User: The target is dynein light chain roadblock, from Gnathostomata.

Target sequence: MVGEAAAVLPGSAEVEETLKRIQSQKGVQGIIVVNSEGIPIKSTMDNSTTIQYAGLMHSFIMKARSTVRDIDPQNDLTFLRIRSKKNEIMVAPDKDYFLIVIQNPTE

Starting antibody Fv, numbered sequentially along each chain: VH: QVQLVQSGAEVKKPGASVKVSCKASGYSFTDYDIHWVRQAPGQGLEWMGYIFPKFDFHKYNEKFKGKATMTSDTSASTAYMELSSLRSDDTAVYYCARDLLVGHAMDYWGQGTTVTVSS VL: DIVMTQSPSTLSASVGDRVTITCKASQSVSNLLAWYQQKPGKAPKLLISDATTLQSGVPSRFSGSGSGTEFTLTISSLQPDDFATYFCQQEDKAPFTFGQGTKLEIK

Reply: All structures and binding effects described here are computed predictions, not laboratory measurements.

User: How would binding shift if the binder took on light E91Y?

Reply: It is predicted to strengthen, and this variant becomes the working design. Light Glu91, in CDR-L3, hydrogen-bonds to target Asn47 through its backbone, and tyrosine does the same, so the contacts do not explain the gain.

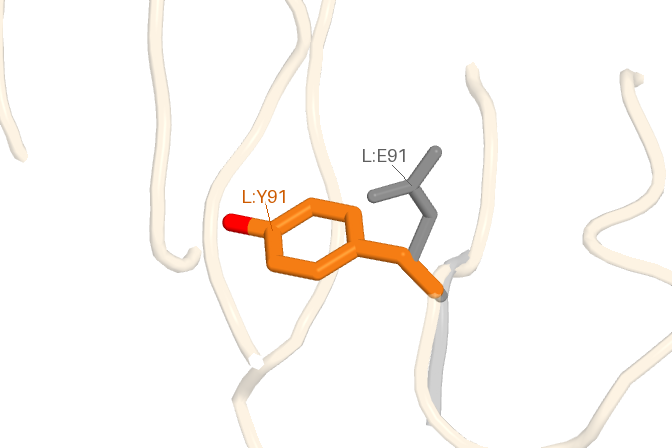
Light E91Y, with the old side chain gray and the new one orange; target residues are blue in close-ups, but none is near enough to appear here. Dashes in these pictures mark polar contacts in a single prediction; the text goes by what most predictions agree on, which may be fewer bonds.

User: Is heavy F57W expected to increase affinity?

Reply: Yes, an increase is expected, and the change is kept. In CDR-H2, heavy Phe57 lies against target Val15, Ile41 and Lys42. Tryptophan retains these and reaches target Glu16, so its larger ring may help by covering more surface. Nearby, heavy Phe55 gains target Pro10, while heavy Phe52 loses target Ile41 and heavy Leu101 loses target Ile39.

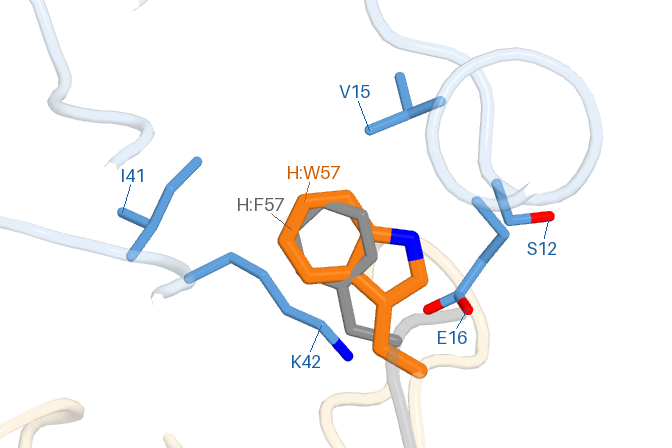
Heavy F57W with target Val15, Glu16, Ile41 and Lys42.

User: Verdict on heavy V102Q?

Reply: Detrimental, by prediction, so valine stays. Heavy Val102, in CDR-H3, nestles among target Pro40, Ile41, Asn47 and Thr50. Glutamine hydrogen-bonds to target Asn47 and meets Lys42, but gives up the rest. The new bond apparently cannot replace a compact nonpolar fit.

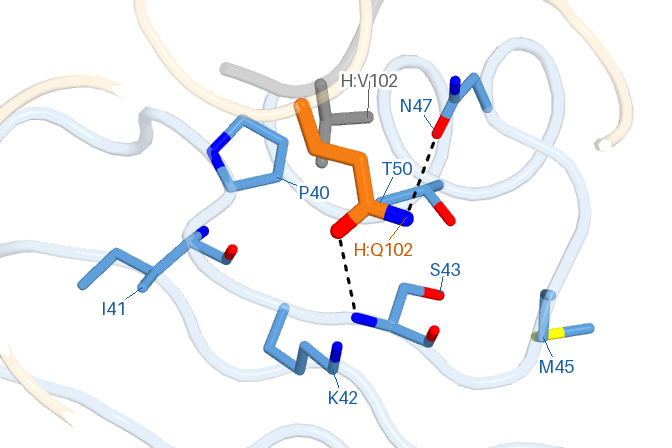
Heavy V102Q with target Pro40, Ile41, Lys42, Asn47 and Thr50.

User: What would light K93N do to binding?

Reply: It is predicted to weaken greatly. Light Lys93, in CDR-L3, rests against target Asp46 and forms a salt bridge with it. With the shorter, neutral asparagine, the binder cannot be placed reliably on the target. Losing the charge pair is a plausible cause.

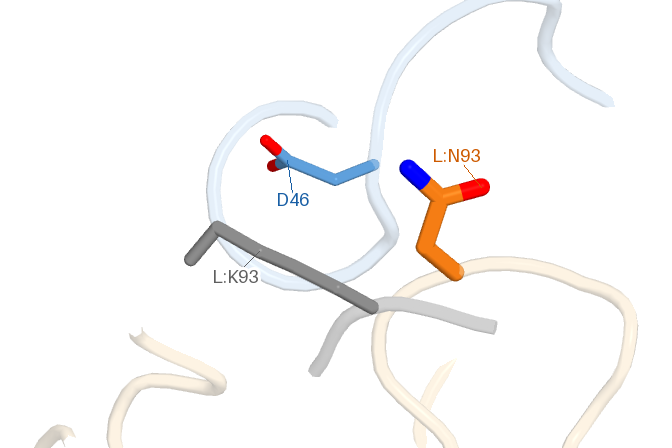
Light K93N with target Asp46.

User: Should heavy W57Q raise affinity?

Reply: No; a decrease is expected. Heavy Trp57 covers target Val15, Glu16, Ile41 and Lys42, whereas glutamine reaches only the lysine. Heavy Phe55 also shifts from target Pro10 to Val15. Together with the phenylalanine comparison, this suggests that heavy position 57 benefits from a broad aromatic face.

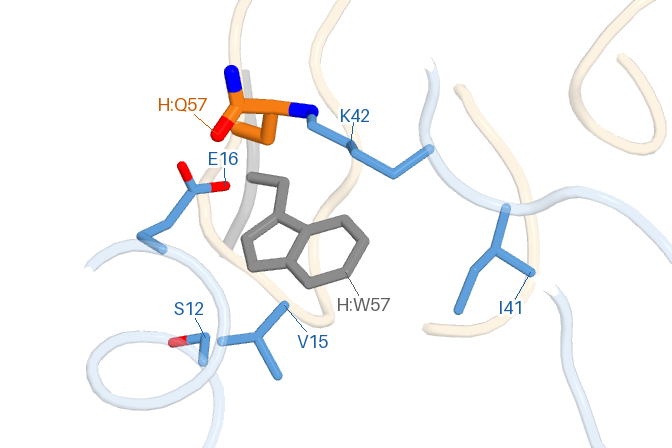
Heavy W57Q with target Val15, Glu16, Ile41 and Lys42.

User: What is the verdict on heavy K54W?

Reply: It is predicted to be detrimental. Lysine and tryptophan at this CDR-H2 position both just graze target Tyr97, but the surroundings rearrange. Heavy Asp33 and Phe52 engage target Lys42, heavy Phe55 trades target Pro10 and Tyr97 for Val15, and heavy Trp57 loses that valine. The bulky ring may unsettle its neighbors while adding little itself.

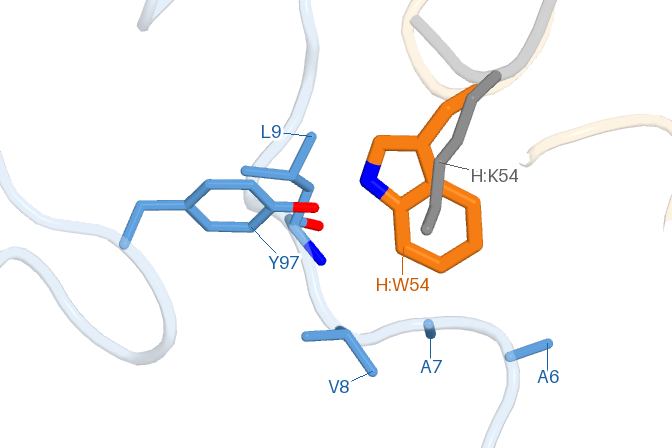
Heavy K54W with target Ala6, Ala7, Val8, Leu9 and Tyr97.

User: How would binding shift with heavy K54I?

Reply: It is expected to weaken, so lysine remains. Isoleucine loses even the glancing contact with target Tyr97. Since both hydrophobic replacements fare worse, a charged, flexible side chain may suit this peripheral spot, though the contacts offer little evidence.

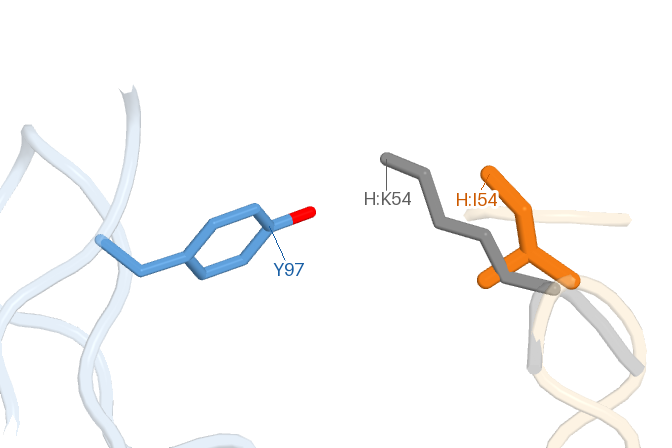
Heavy K54I with target Tyr97.

User: Is light D92G expected to increase affinity?

Reply: No; a large decrease is expected. Light Asp92, in CDR-L3, sits near the like charge of target Asp46, yet hydrogen-bonds to the backbone of target Asn47 and Ser48 and to that serine's side chain. Its own backbone also bonds to that of target Asn47. Glycine yields no dependable binding arrangement, perhaps because it removes the side-chain bonds and loosens the loop.

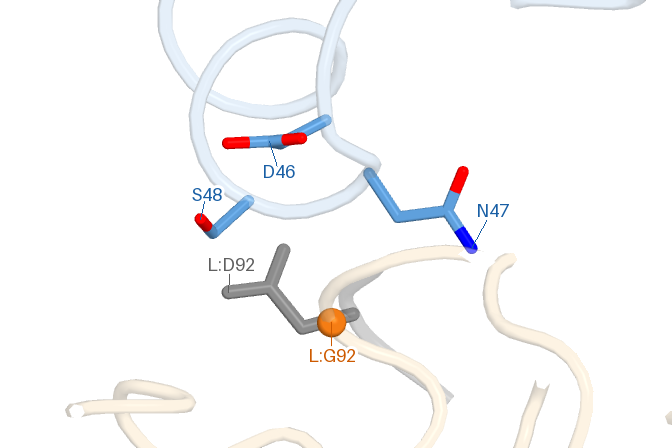
Light D92G laid onto the earlier design's pose, with target Asp46, Asn47 and Ser48.

User: Verdict on heavy F55Q?

Reply: Detrimental, as modelled. Heavy Phe55, in CDR-H2, leans on target Pro10 and Tyr97. Glutamine swaps this packing for a hydrogen bond to the tyrosine, which seems to be worth less than the ring's nonpolar contact.

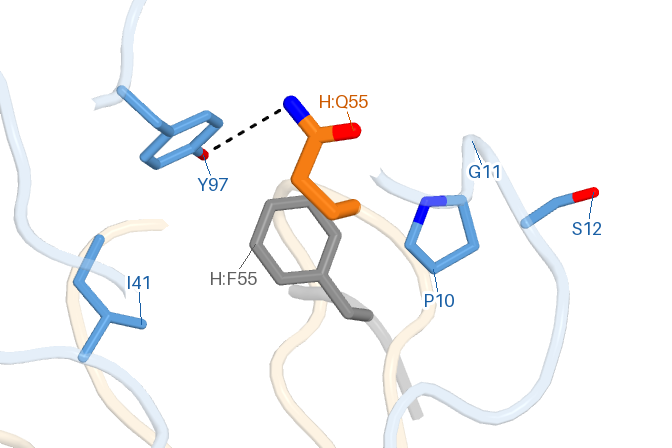
Heavy F55Q with target Pro10, Ser12, Ile41 and Tyr97.

User: How would binding respond to light L32Q?

Reply: It is predicted to weaken sharply. Light Leu32, in CDR-L1, fits against target Asn47, Ser48 and Ile51 on a helix. With glutamine, the binder's placement becomes uncertain. A polar amide is probably a poor partner for the target's isoleucine.

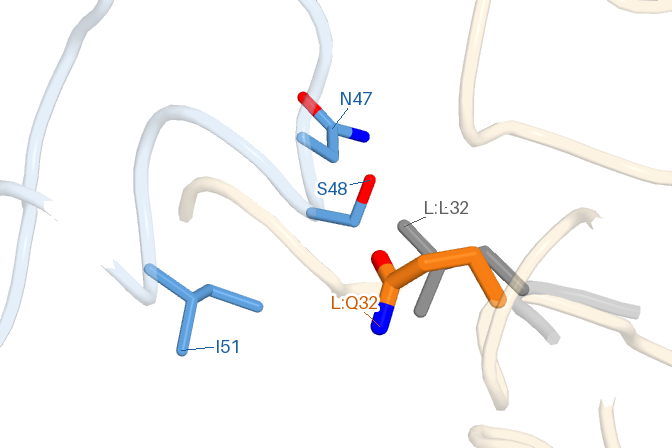
Light L32Q with target Asn47, Ser48 and Ile51.

User: Is higher affinity expected from heavy D56N?

Reply: No; essentially no difference is expected, and aspartate stays. Heavy Asp56, in CDR-H2, has no consistent target contact, and asparagine only brushes target Ala13. The charge appears to matter little here.

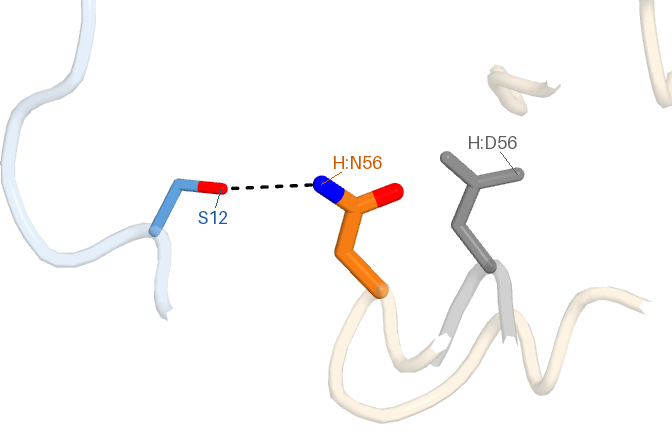
Heavy D56N with target Ser12.

User: And the verdict on light D92F?

Reply: Strongly detrimental, by prediction. Phenylalanine's ring cannot make the aspartate's hydrogen bonds to target Asn47 and Ser48, and no trustworthy complex emerges. Both a tiny and a bulky replacement fare badly, suggesting that those bonds outweigh any repulsion from target Asp46.

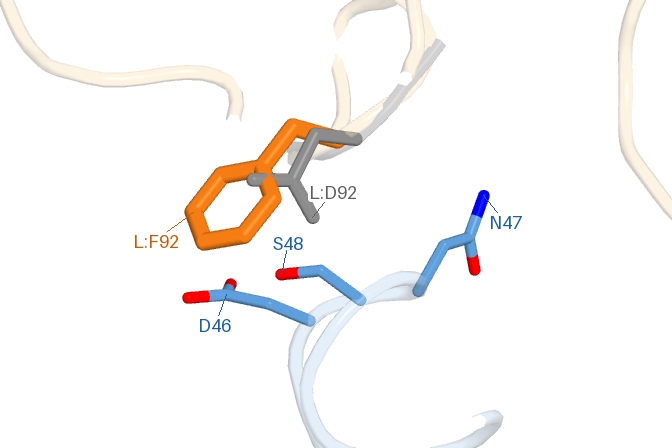
Light D92F laid onto the earlier design's pose, with target Asp46, Asn47 and Ser48.

User: How would binding shift if the binder took on heavy F55W?

Reply: It is predicted to strengthen greatly, and the change joins the working design. Where phenylalanine meets target Pro10 and Tyr97, tryptophan leaves the proline and spans target Ser12, Val15, Val33, Ile41, Lys42 and Tyr97. The larger ring plausibly fills a mostly nonpolar patch between helix and strands, which also fits glutamine's poor showing.

Around it, heavy Asp33 gains a salt bridge to target Lys42, heavy Tyr50 settles against the same lysine, and heavy Phe52 picks up target Ile41 as heavy Trp57 releases it.

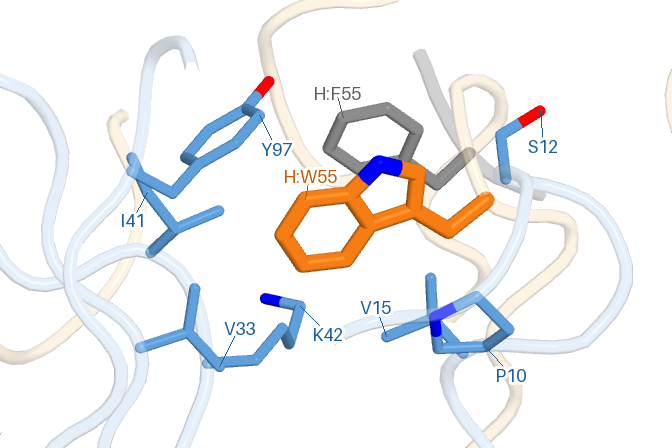
Heavy F55W with target Pro10, Ser12, Val15, Val33, Ile41, Lys42 and Tyr97.

User: On this working design, is heavy D56N expected to increase affinity?

Reply: No; predicted affinity is again about the same, so aspartate is retained. Either residue makes only faint contact with target Glu16. Although it lies between the two tryptophans, this side chain seems to contribute little.

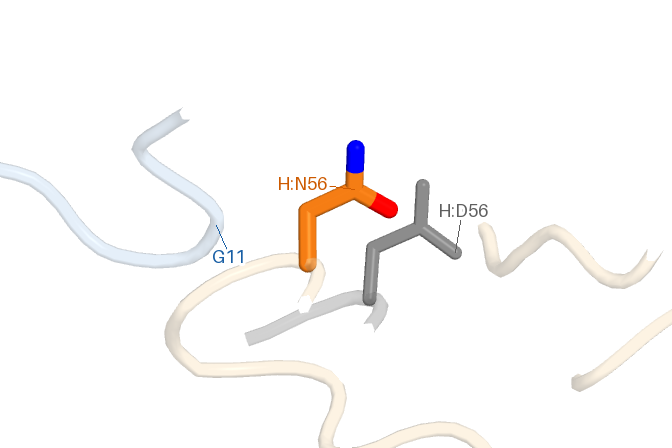
Heavy D56N with target Gly11.

User: Verdict on heavy H104R?

Reply: Detrimental, according to the prediction. Neither histidine nor arginine at this CDR-H3 position keeps a regular contact with the target, but heavy Val102 loses touch with target Ile51. The cost may be indirect, through the shape of the loop.

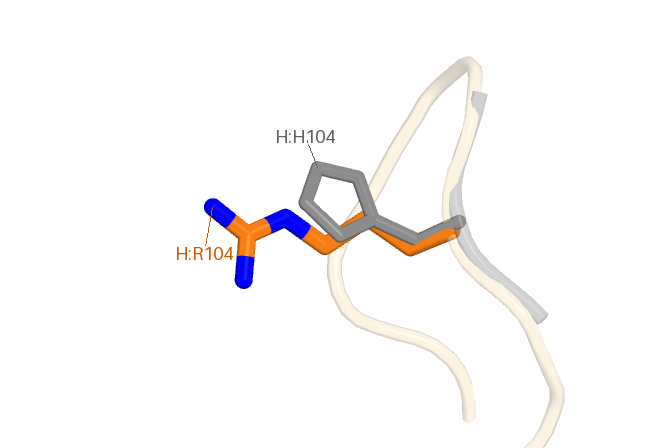
Heavy H104R, with no target residue close enough to be drawn.

User: What would heavy G103E do to binding?

Reply: It is expected to weaken substantially. Heavy Gly103, in CDR-H3, skims target Asn47 and Ile51, while glutamate finds no lasting partner. Neighboring heavy Val102 loses target Pro40, Asn47 and Thr50 and meets Ile39 instead. Glycine's small size or backbone freedom probably lets that valine sit in place.

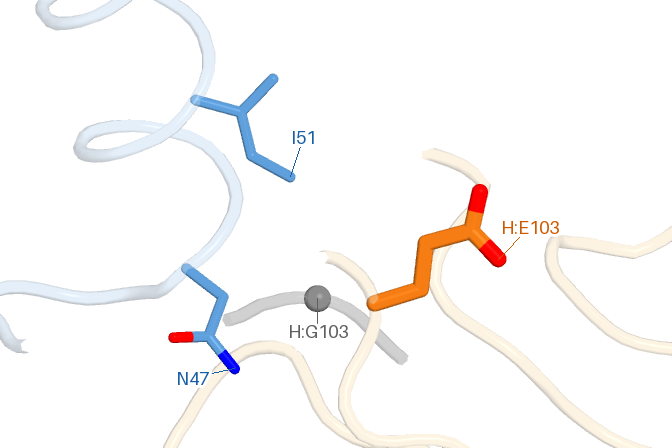
Heavy G103E with target Asn47 and Ile51.

User: Is heavy D33W expected to raise affinity?

Reply: No; a steep drop is expected. Heavy Asp33, in CDR-H1, forms a salt bridge with target Lys42, and the tryptophan variant has no reliably predicted position on the target. The ring removes the charge pair and may also crowd the aromatic residues around that lysine.

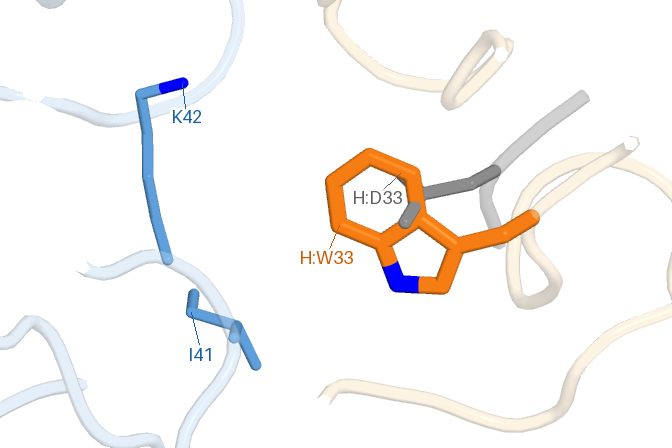
Heavy D33W with target Ile41 and Lys42.

User: Which design ranks highest across these trials?

Reply: The working design carrying light E91Y and heavy F55W/F57W. It is predicted to bind far better than the starting Fv, and its interface is modelled with confidence.

Its sequence: VH: QVQLVQSGAEVKKPGASVKVSCKASGYSFTDYDIHWVRQAPGQGLEWMGYIFPKWDWHKYNEKFKGKATMTSDTSASTAYMELSSLRSDDTAVYYCARDLLVGHAMDYWGQGTTVTVSS VL: DIVMTQSPSTLSASVGDRVTITCKASQSVSNLLAWYQQKPGKAPKLLISDATTLQSGVPSRFSGSGSGTEFTLTISSLQPDDFATYFCQQYDKAPFTFGQGTKLEIK

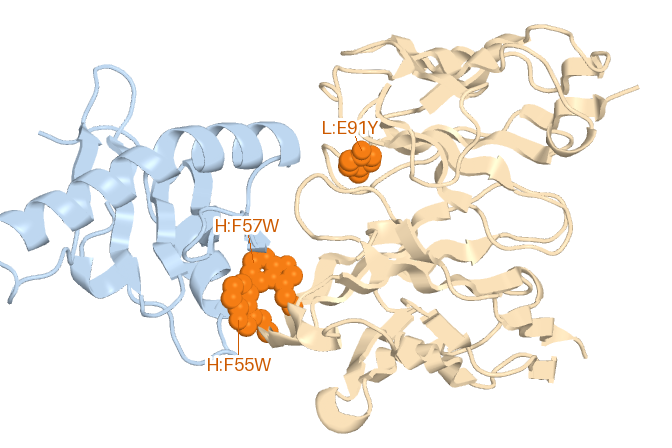
The whole final complex, with the target pale blue, the binder pale orange and the side chains that differ from the start as orange spheres.

User: What does this target want from a binder?

Reply: The predictions favor broad aromatic side chains in CDR-H2, with tryptophan at heavy 55 over target Val15, Val33, Ile41 and Tyr97, and at heavy 57 against target Glu16 and Leu19. Both join heavy Tyr50 and Phe52 around target Lys42, whose charge is met by heavy Asp33. Heavy Leu101 adds contact with target Ile41, and the backbone of heavy His58 bonds to target Glu16.

Around the target helix bearing Asn47 and Ile51, they favor aliphatic side chains at heavy Val102 and light Leu32, a short hydrogen-bond acceptor at light Asp92, and the positive light Lys93 beside target Asp46. Tyrosine is preferred to glutamate at light 91, for no evident structural reason.

They argue against replacing nonpolar contacts with glutamine, even for a new hydrogen bond, and against removing the charge partners or the light Asp92 bonds. Heavy Lys54, Gly103 and His104 outperform the replacements tried despite having little direct contact. Extra bulk is favored where an existing ring can spread over more of the target, and disfavored where it displaces a polar anchor or the glycine in CDR-H3.